The starting design is a 63-residue minibinder with three helices, set against a largely helical surface of a bacterial carboxymuconolactone decarboxylase family protein.

Target sequence: MNNRYATHTQALIDAVLNSPGETDPGLRHAVEARSAQLSGRPSQHAGHVPQELVPYLKKVALHAYRTTDNDFEALRGVGYSEDEIFELTLSAALGAGMARLECGLAALKGGQDAASED

Starting design: SEIDVFKDVAIAAREVAKDEKDPKLKKKYLKKFLKIFLKSGDDKEMRKAAIELYEKEFGPLLN

This is the structural model for those sequences.
């Protein structure tokens, strides 16, 4: 009974990754893919993200996200605007959440198919 | 499960806005968050569900 949430989640994905913003949608997709890979999605090609983003993506992906002024200042120091940081952060959080959902669904389907059948 | 995806994105958005020292940027980030949800669906029921989920996790939504 999650049809409403599935629809809303689909709309959120589109708004985060594809809508016009300060970052290129290609970068947001790459950030989402890398974050998903860090969170367990089995993928060899997560897309290219600039190396300065990788430590930040790890923080966001681990769900223990607690940014400090240092985290934001580090990204601002290499040239990212506040708007870009916001957009990339949401893309990273989306990727981590989708990877967790995908892994959970795969585990349930495997167990369900063996136990509950059909 | 899909609620967990929404919560992850909402948590990230609030953490960015919460730690912002500049009140104008904080207001801007909260506005961008709301715009994403409005752009995702302008249905009253979807907006109500999104606001309720946000407030459950982060406290009252301003404005």

All complexes described here are computed models, and the binding outcomes are predictions drawn from them, not measurements.

The binder's first helix lays Val5, Phe6, Val9, Ala13 and Val16 along a hydrophobic stretch that includes target Leu12, Phe86, Leu94 and Leu101, while binder Asp8 pairs with target Arg100. From the second helix, Lys28 and Lys32 form salt bridges to target Asp83 and Glu87. The third helix touches target His8 through Met46. Every edit is to the binder, and each mutant is compared with the parent sequence, meaning the best design up to that point.

## Mutant 1: Asp42Lys

Asp42Lys reverses a charge in the loop between the second and third helices, where the aspartate has no stable contact with the target. Predicted affinity is essentially unchanged, and the edit is not kept. The lysine also finds no lasting partner, which probably explains the indifference.

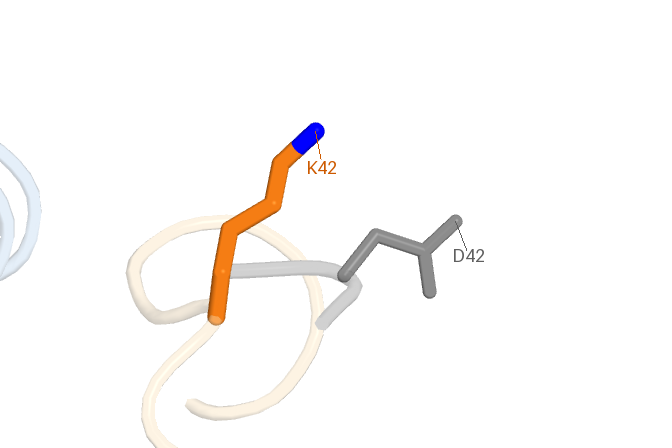
Asp42Lys, with the earlier binder overlaid on the new pose, the old side chain gray and the new one orange; target residues, blue in close-ups, are too distant to appear. Dashes in these pictures mark polar contacts in a single prediction; a bond that most other predictions lack is treated as absent in the text.

## Mutant 2: Ile11Gln

Ile11Gln places an amide on the first helix, at a position that does not consistently touch the target. Computed binding stays level, so the parent sequence stands. The glutamine reaches target Tyr65, but packing on target Leu12 and Leu101 is reduced elsewhere, and these changes may cancel.

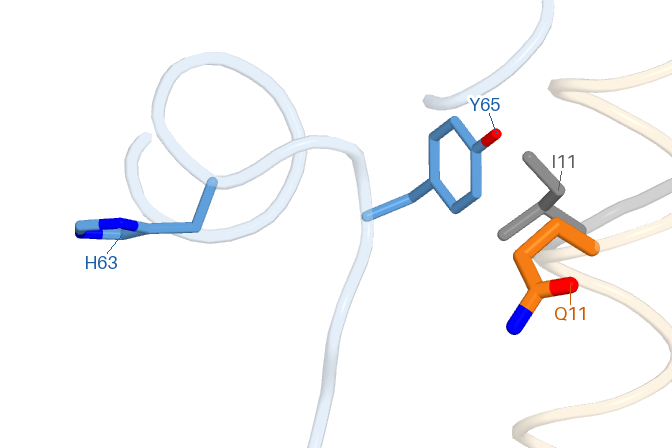
Ile11Gln beside target His63 and Tyr65.

## Mutant 3: Ala12Arg

Ala12Arg puts a long, charged side chain where a first-helix alanine grazes target Thr89, Leu90 and Ala93. The mutant is predicted to bind worse and is set aside. Its complex cannot be modelled with confidence, so its contacts are unknown. Plausibly, the helix lies too close to the target here to accommodate arginine.

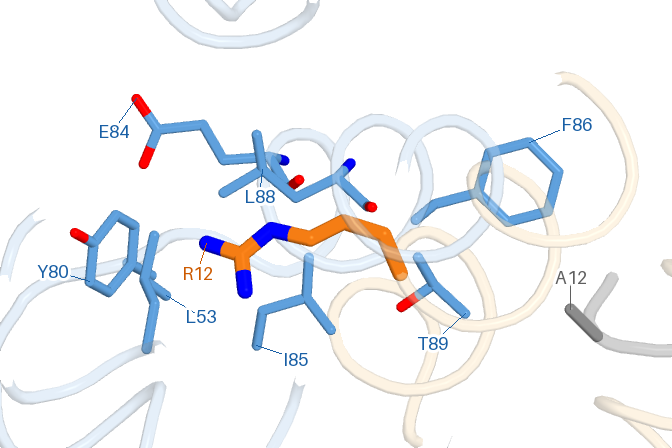
Ala12Arg overlaid on the parent's pose, among target residues including Ile85, Phe86, Leu88 and Thr89.

## Mutant 4: Lys32Val

Lys32Val replaces a second-helix lysine that lies against target Phe86 and pairs with target Glu87. Predicted affinity falls, and the lysine stays. No reliable placement emerges for this mutant, but a short, uncharged valine cannot form the salt bridge and probably reaches the aromatic ring less well.

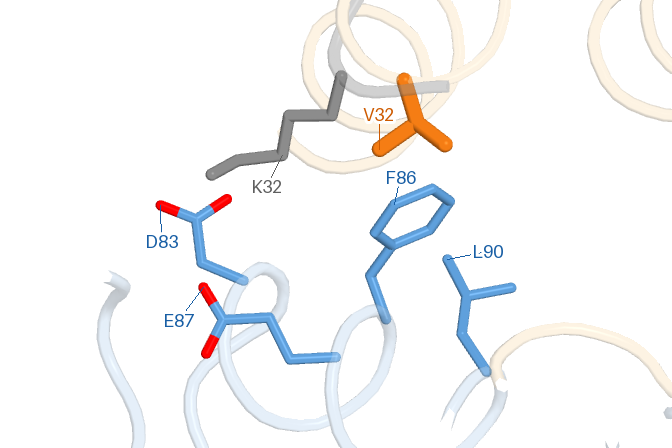
Lys32Val superimposed on the parent's pose, with target Asp83, Phe86, Glu87 and Leu90.

## Mutant 5: Leu25His

Leu25His introduces a polar ring where the second helix rests on target Glu82. The predicted effect is neutral, and leucine is retained. Histidine keeps the packing and adds a hydrogen bond to that glutamate, a gain perhaps offset by the lost salt bridge between binder Lys21 and target Asp69.

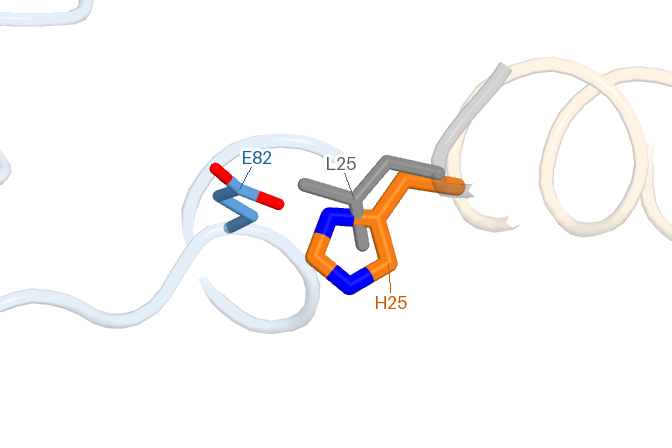
Leu25His next to target Glu82.

## Mutant 6: Glu15Gln/Asp19Asn

Glu15Gln/Asp19Asn turns two first-helix acids into amides. The glutamate lies against target Tyr65, while the aspartate hydrogen-bonds to target Thr67 and touches target Phe72. Computed binding goes up, and this mutant becomes the parent sequence.

Binder Gln15 now bonds to the backbone of target Tyr65, and binder Asn19 adds a bond to the backbone of target Thr67 and packing against Thr68. Unlike carboxylates, amides can donate hydrogen bonds to backbone carbonyls, and shedding negative charge near target Asp69 may also help. The contributions of the two edits cannot be separated.

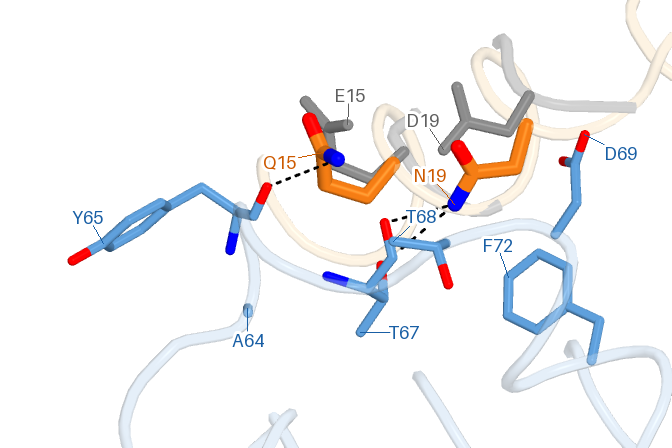
Glu15Gln/Asp19Asn with target Ala64, Tyr65, Thr67, Thr68, Asp69 and Phe72.

## Mutant 7: Asp42Lys

Asp42Lys is now made in the new parent sequence, whose loop aspartate still lacks a regular partner. The mutant is predicted to bind about as well and is not adopted. Again the lysine forms no persistent contact, suggesting that charge matters little while this position stays off the target.

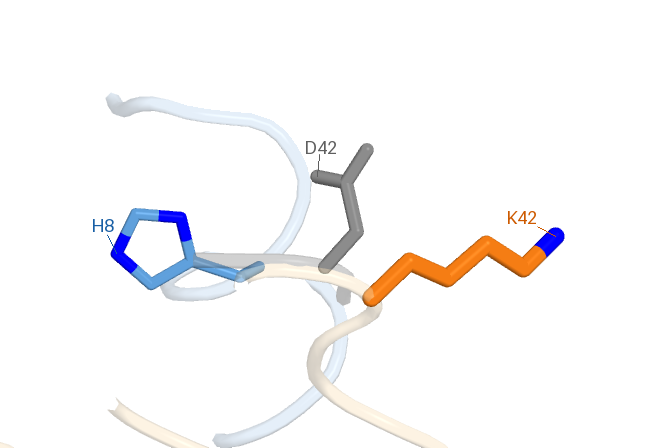
Asp42Lys near target His8.

## Mutant 8: Asp43Ser

Asp43Ser exchanges the next loop residue, which only brushes target His8, for a small, neutral one. Predicted affinity rises sharply, and the edit is carried forward. Serine touches the histidine just as lightly, while target Leu12 trades contact with binder Phe6 for binder Val9. These contacts do not explain so large an effect.

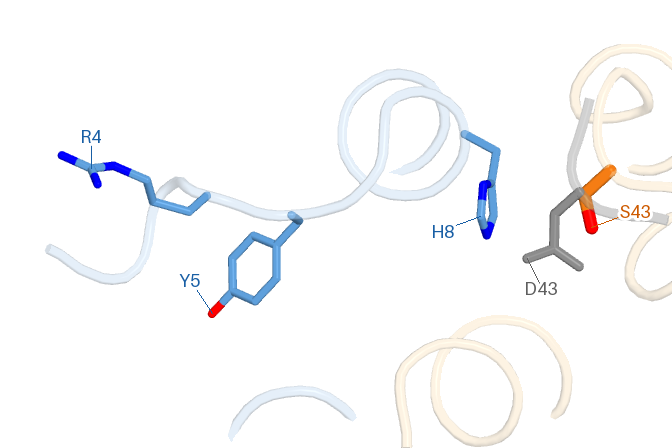
Asp43Ser with target Arg4, Tyr5 and His8.

## Mutant 9: Phe33Ile/Ser40Ala/Asp42Lys

Phe33Ile/Ser40Ala/Asp42Lys alters the second helix and the loop after it. The serine skims target His8, and the other two residues have no settled contact. The predicted effect is positive, and all three edits enter the parent sequence.

Binder Ile33 lightly meets target Leu90, and binder Ala40 sits against target Ala11 and Leu12. Binder Lys42 now lies along target Thr7, His8 and Ala11, with its backbone hydrogen-bonded to the histidine, although the first helix loses some packing. Alanine may suit this nonpolar patch better than serine and let the loop settle closer, but no single edit can be credited.

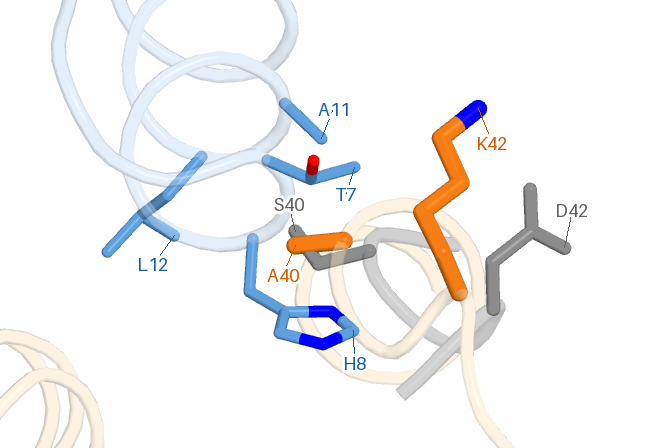
Ser40Ala and Asp42Lys, with the earlier binder overlaid on the new pose, beside target Thr7, His8, Ala11 and Leu12.

## Mutant 10: Ala17Ile

Ala17Ile enlarges a first-helix residue that has no sustained contact with the target. This mutant is predicted to bind better and takes over as the parent sequence. Isoleucine reaches target Phe86, and binder Ala13 regains contact with the same ring. The larger hydrophobic side chain probably covers surface that alanine leaves open.

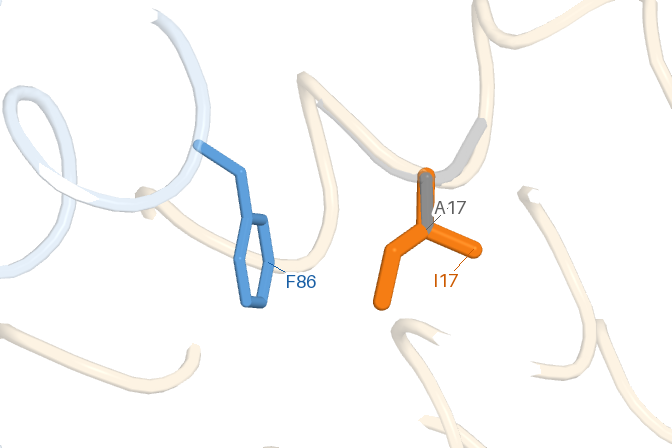
Ala17Ile beside target Phe86.

## Mutant 11: Ile11Phe/Gln15Leu/Ser43Asn

Ile11Phe/Gln15Leu/Ser43Asn changes two first-helix residues and one in the loop. In the parent sequence, the isoleucine and glutamine touch target Tyr65, the glutamine bonds to the backbone of target Tyr65 and Thr67, and the serine bonds to target His8. Computed binding goes down, and none of the edits is kept.

Both new hydrophobic residues meet target Ala64, but leucine cannot make the glutamine's hydrogen bonds. Binder Asn43 holds target His8 by its side chain only, having lost the backbone bond, and binder Ile17 leaves target Phe86. The missing hydrogen bonds are a likely cause, though the edits are not tested separately.

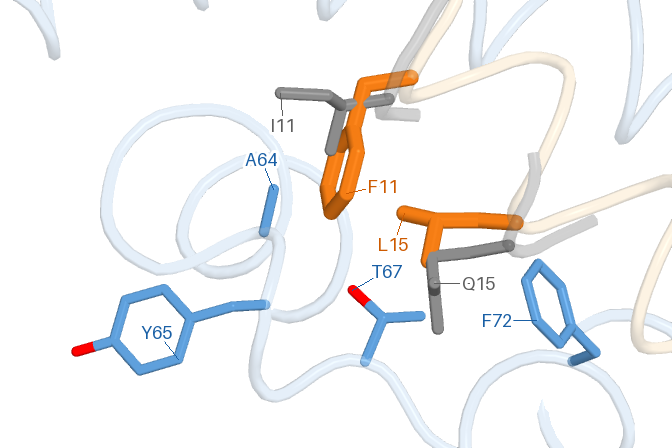
Ile11Phe and Gln15Leu with target Ala64, Tyr65, Thr67 and Phe72.

## Mutant 12: Ala12Ser/Ile36Met/Lys42Met

Ala12Ser/Ile36Met/Lys42Met spans the first two helices and the loop. The alanine lies just within reach of target Val60, Ala64, Thr89 and Ala93, the isoleucine rests on target Ala15 and Val16, and the lysine on target His8 and Ala11. The predicted effect is strongly negative, leaving the parent sequence in place.

Binder Ser12 keeps the same faint contacts and binder Met36 adds target Leu90, but binder Met42 has no stable hold. Binder Glu2 also loses its bonds to the backbone of target His8 and Thr9. A looser grip on that helix could be responsible, as could a hydroxyl in mostly nonpolar surroundings at binder position 12.

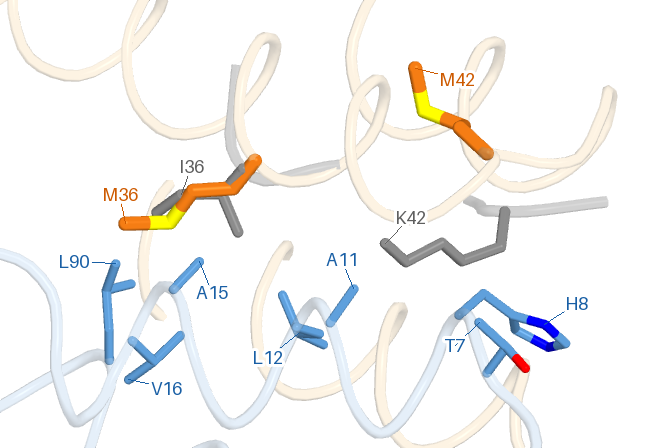
Ile36Met and Lys42Met among target residues including His8, Ala11, Ala15, Val16 and Leu90.

## Mutant 13: Asn19His

Asn19His places an imidazole at the end of the first helix, where asparagine now touches target Asp69 and Phe72. Predicted affinity falls, so the edit is dropped. Histidine keeps both contacts, adds target Thr68, and hydrogen-bonds to target Asp69 and the Thr67 backbone. These richer contacts leave the decline unexplained.

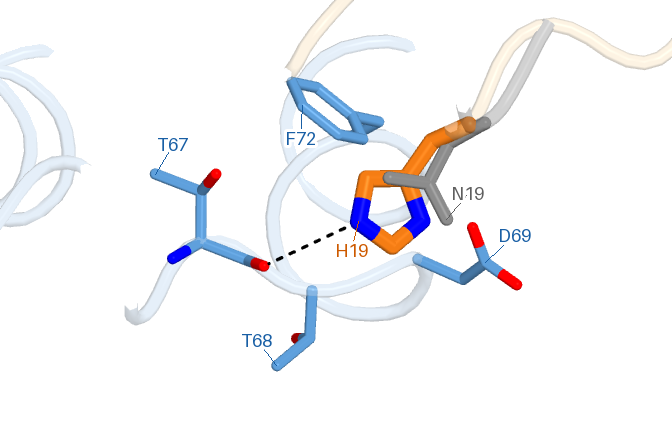
Asn19His with target Thr67, Thr68, Asp69 and Phe72.

## Mutant 14: Ser43Asp

Ser43Asp restores the starting loop residue in place of a serine that bonds to target His8 through both backbone and side chain. Computed binding hardly moves, and serine remains. Aspartate both touches and hydrogen-bonds to the histidine. The large advantage of serine in mutant 8 therefore seems to depend on context, perhaps on the nearby residues edited since.

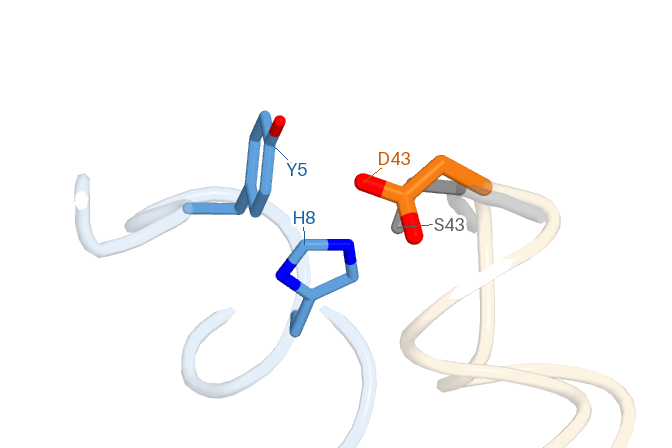
Ser43Asp near target Tyr5 and His8.

## Mutant 15: Asn19Tyr

Asn19Tyr brings a large aromatic ring to the position that meets target Asp69 and Phe72. Predicted affinity holds steady, and the parent sequence is unchanged. Tyrosine preserves those contacts and adds target Thr68. Since it is tolerated, bulk alone is unlikely to explain the result with histidine.

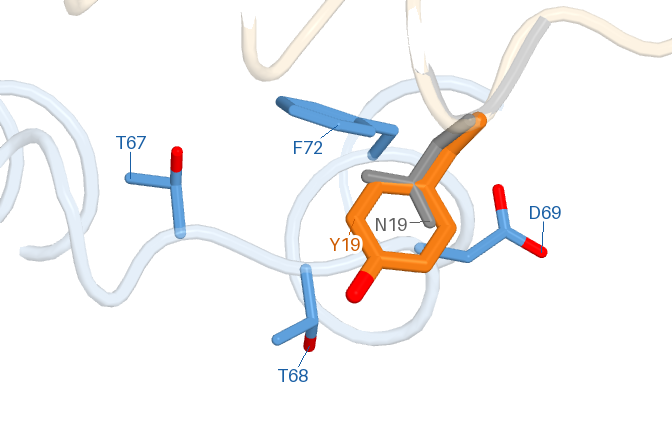
Asn19Tyr beside target Thr67, Thr68, Asp69 and Phe72.

## Mutant 16: Gly41Ala

Gly41Ala adds a methyl group just after the second helix, where glycine makes only glancing contact with target His8. The mutant is predicted to bind better, and the edit is kept. Alanine itself is no more engaged, but binder Ile33 now settles on target Leu90, and the backbone of binder Lys42 regains its bond to target His8, while a few other contacts lapse. Alanine may act indirectly, by restricting a flexible loop.

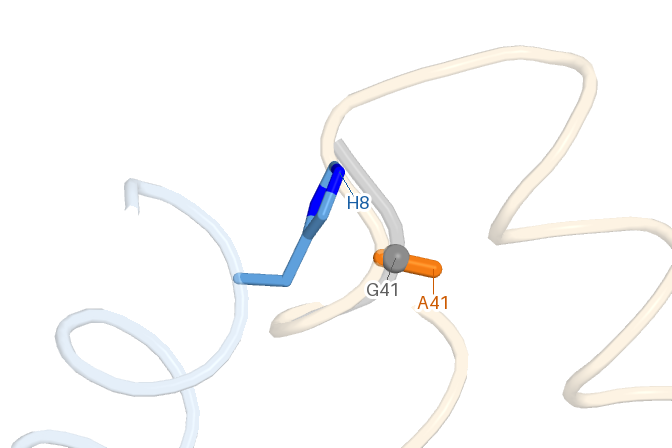
Gly41Ala next to target His8.

## What the predictions favor

Mutant 16 is the best of the series, with a confidently modelled interface and far better predicted binding than the starting design. It carries Glu15Gln/Ala17Ile/Asp19Asn/Phe33Ile/Ser40Ala/Gly41Ala/Asp42Lys/Asp43Ser.

Final design: SEIDVFKDVAIAARQVIKNEKDPKLKKKYLKKILKIFLKAAKSKEMRKAAIELYEKEFGPLLN

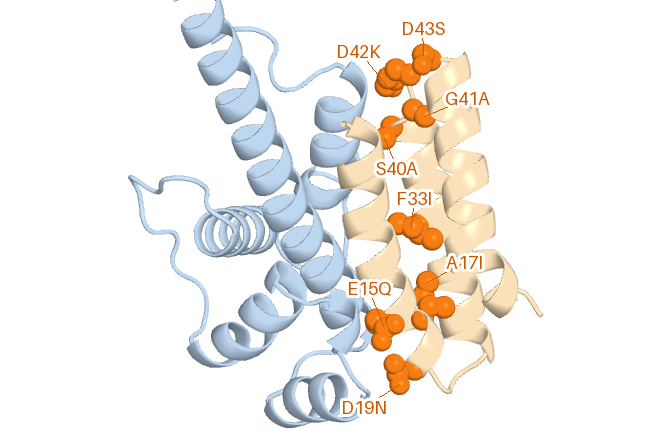
The final complex, with the target pale blue, the binder pale orange and the side chains that differ from the start as orange spheres.

The predictions favor a hydrophobic face on the binder's first helix, built from Val5, Phe6, Val9 and Val16, with a small alanine at position 12 and Ile17 reaching target Phe86. The second helix extends this face through Ile33, Ile36 and Ala40. Around it, binder Asp8, Lys28 and Lys32 complement the charges of target Arg100, Asp83 and Glu87, and binder Tyr29 combines packing with hydrogen bonds near target Asp83.

Near target Tyr65 and the adjoining loop, amides at binder positions 15 and 19 are preferred, as a pair, to acids. Around target His8, the favored arrangement has hydrogen bonds from binder Glu2 and a binder loop of Ala41, Lys42 and Ser43, although the roles of the last two depend on their neighbors.

The models disfavor arginine at binder position 12, valine at 32 and histidine at 19, along with the combined edits that remove the hydrogen bonds of Gln15 or the packing of Lys42. Added contacts alone do not reliably raise predicted affinity against this target.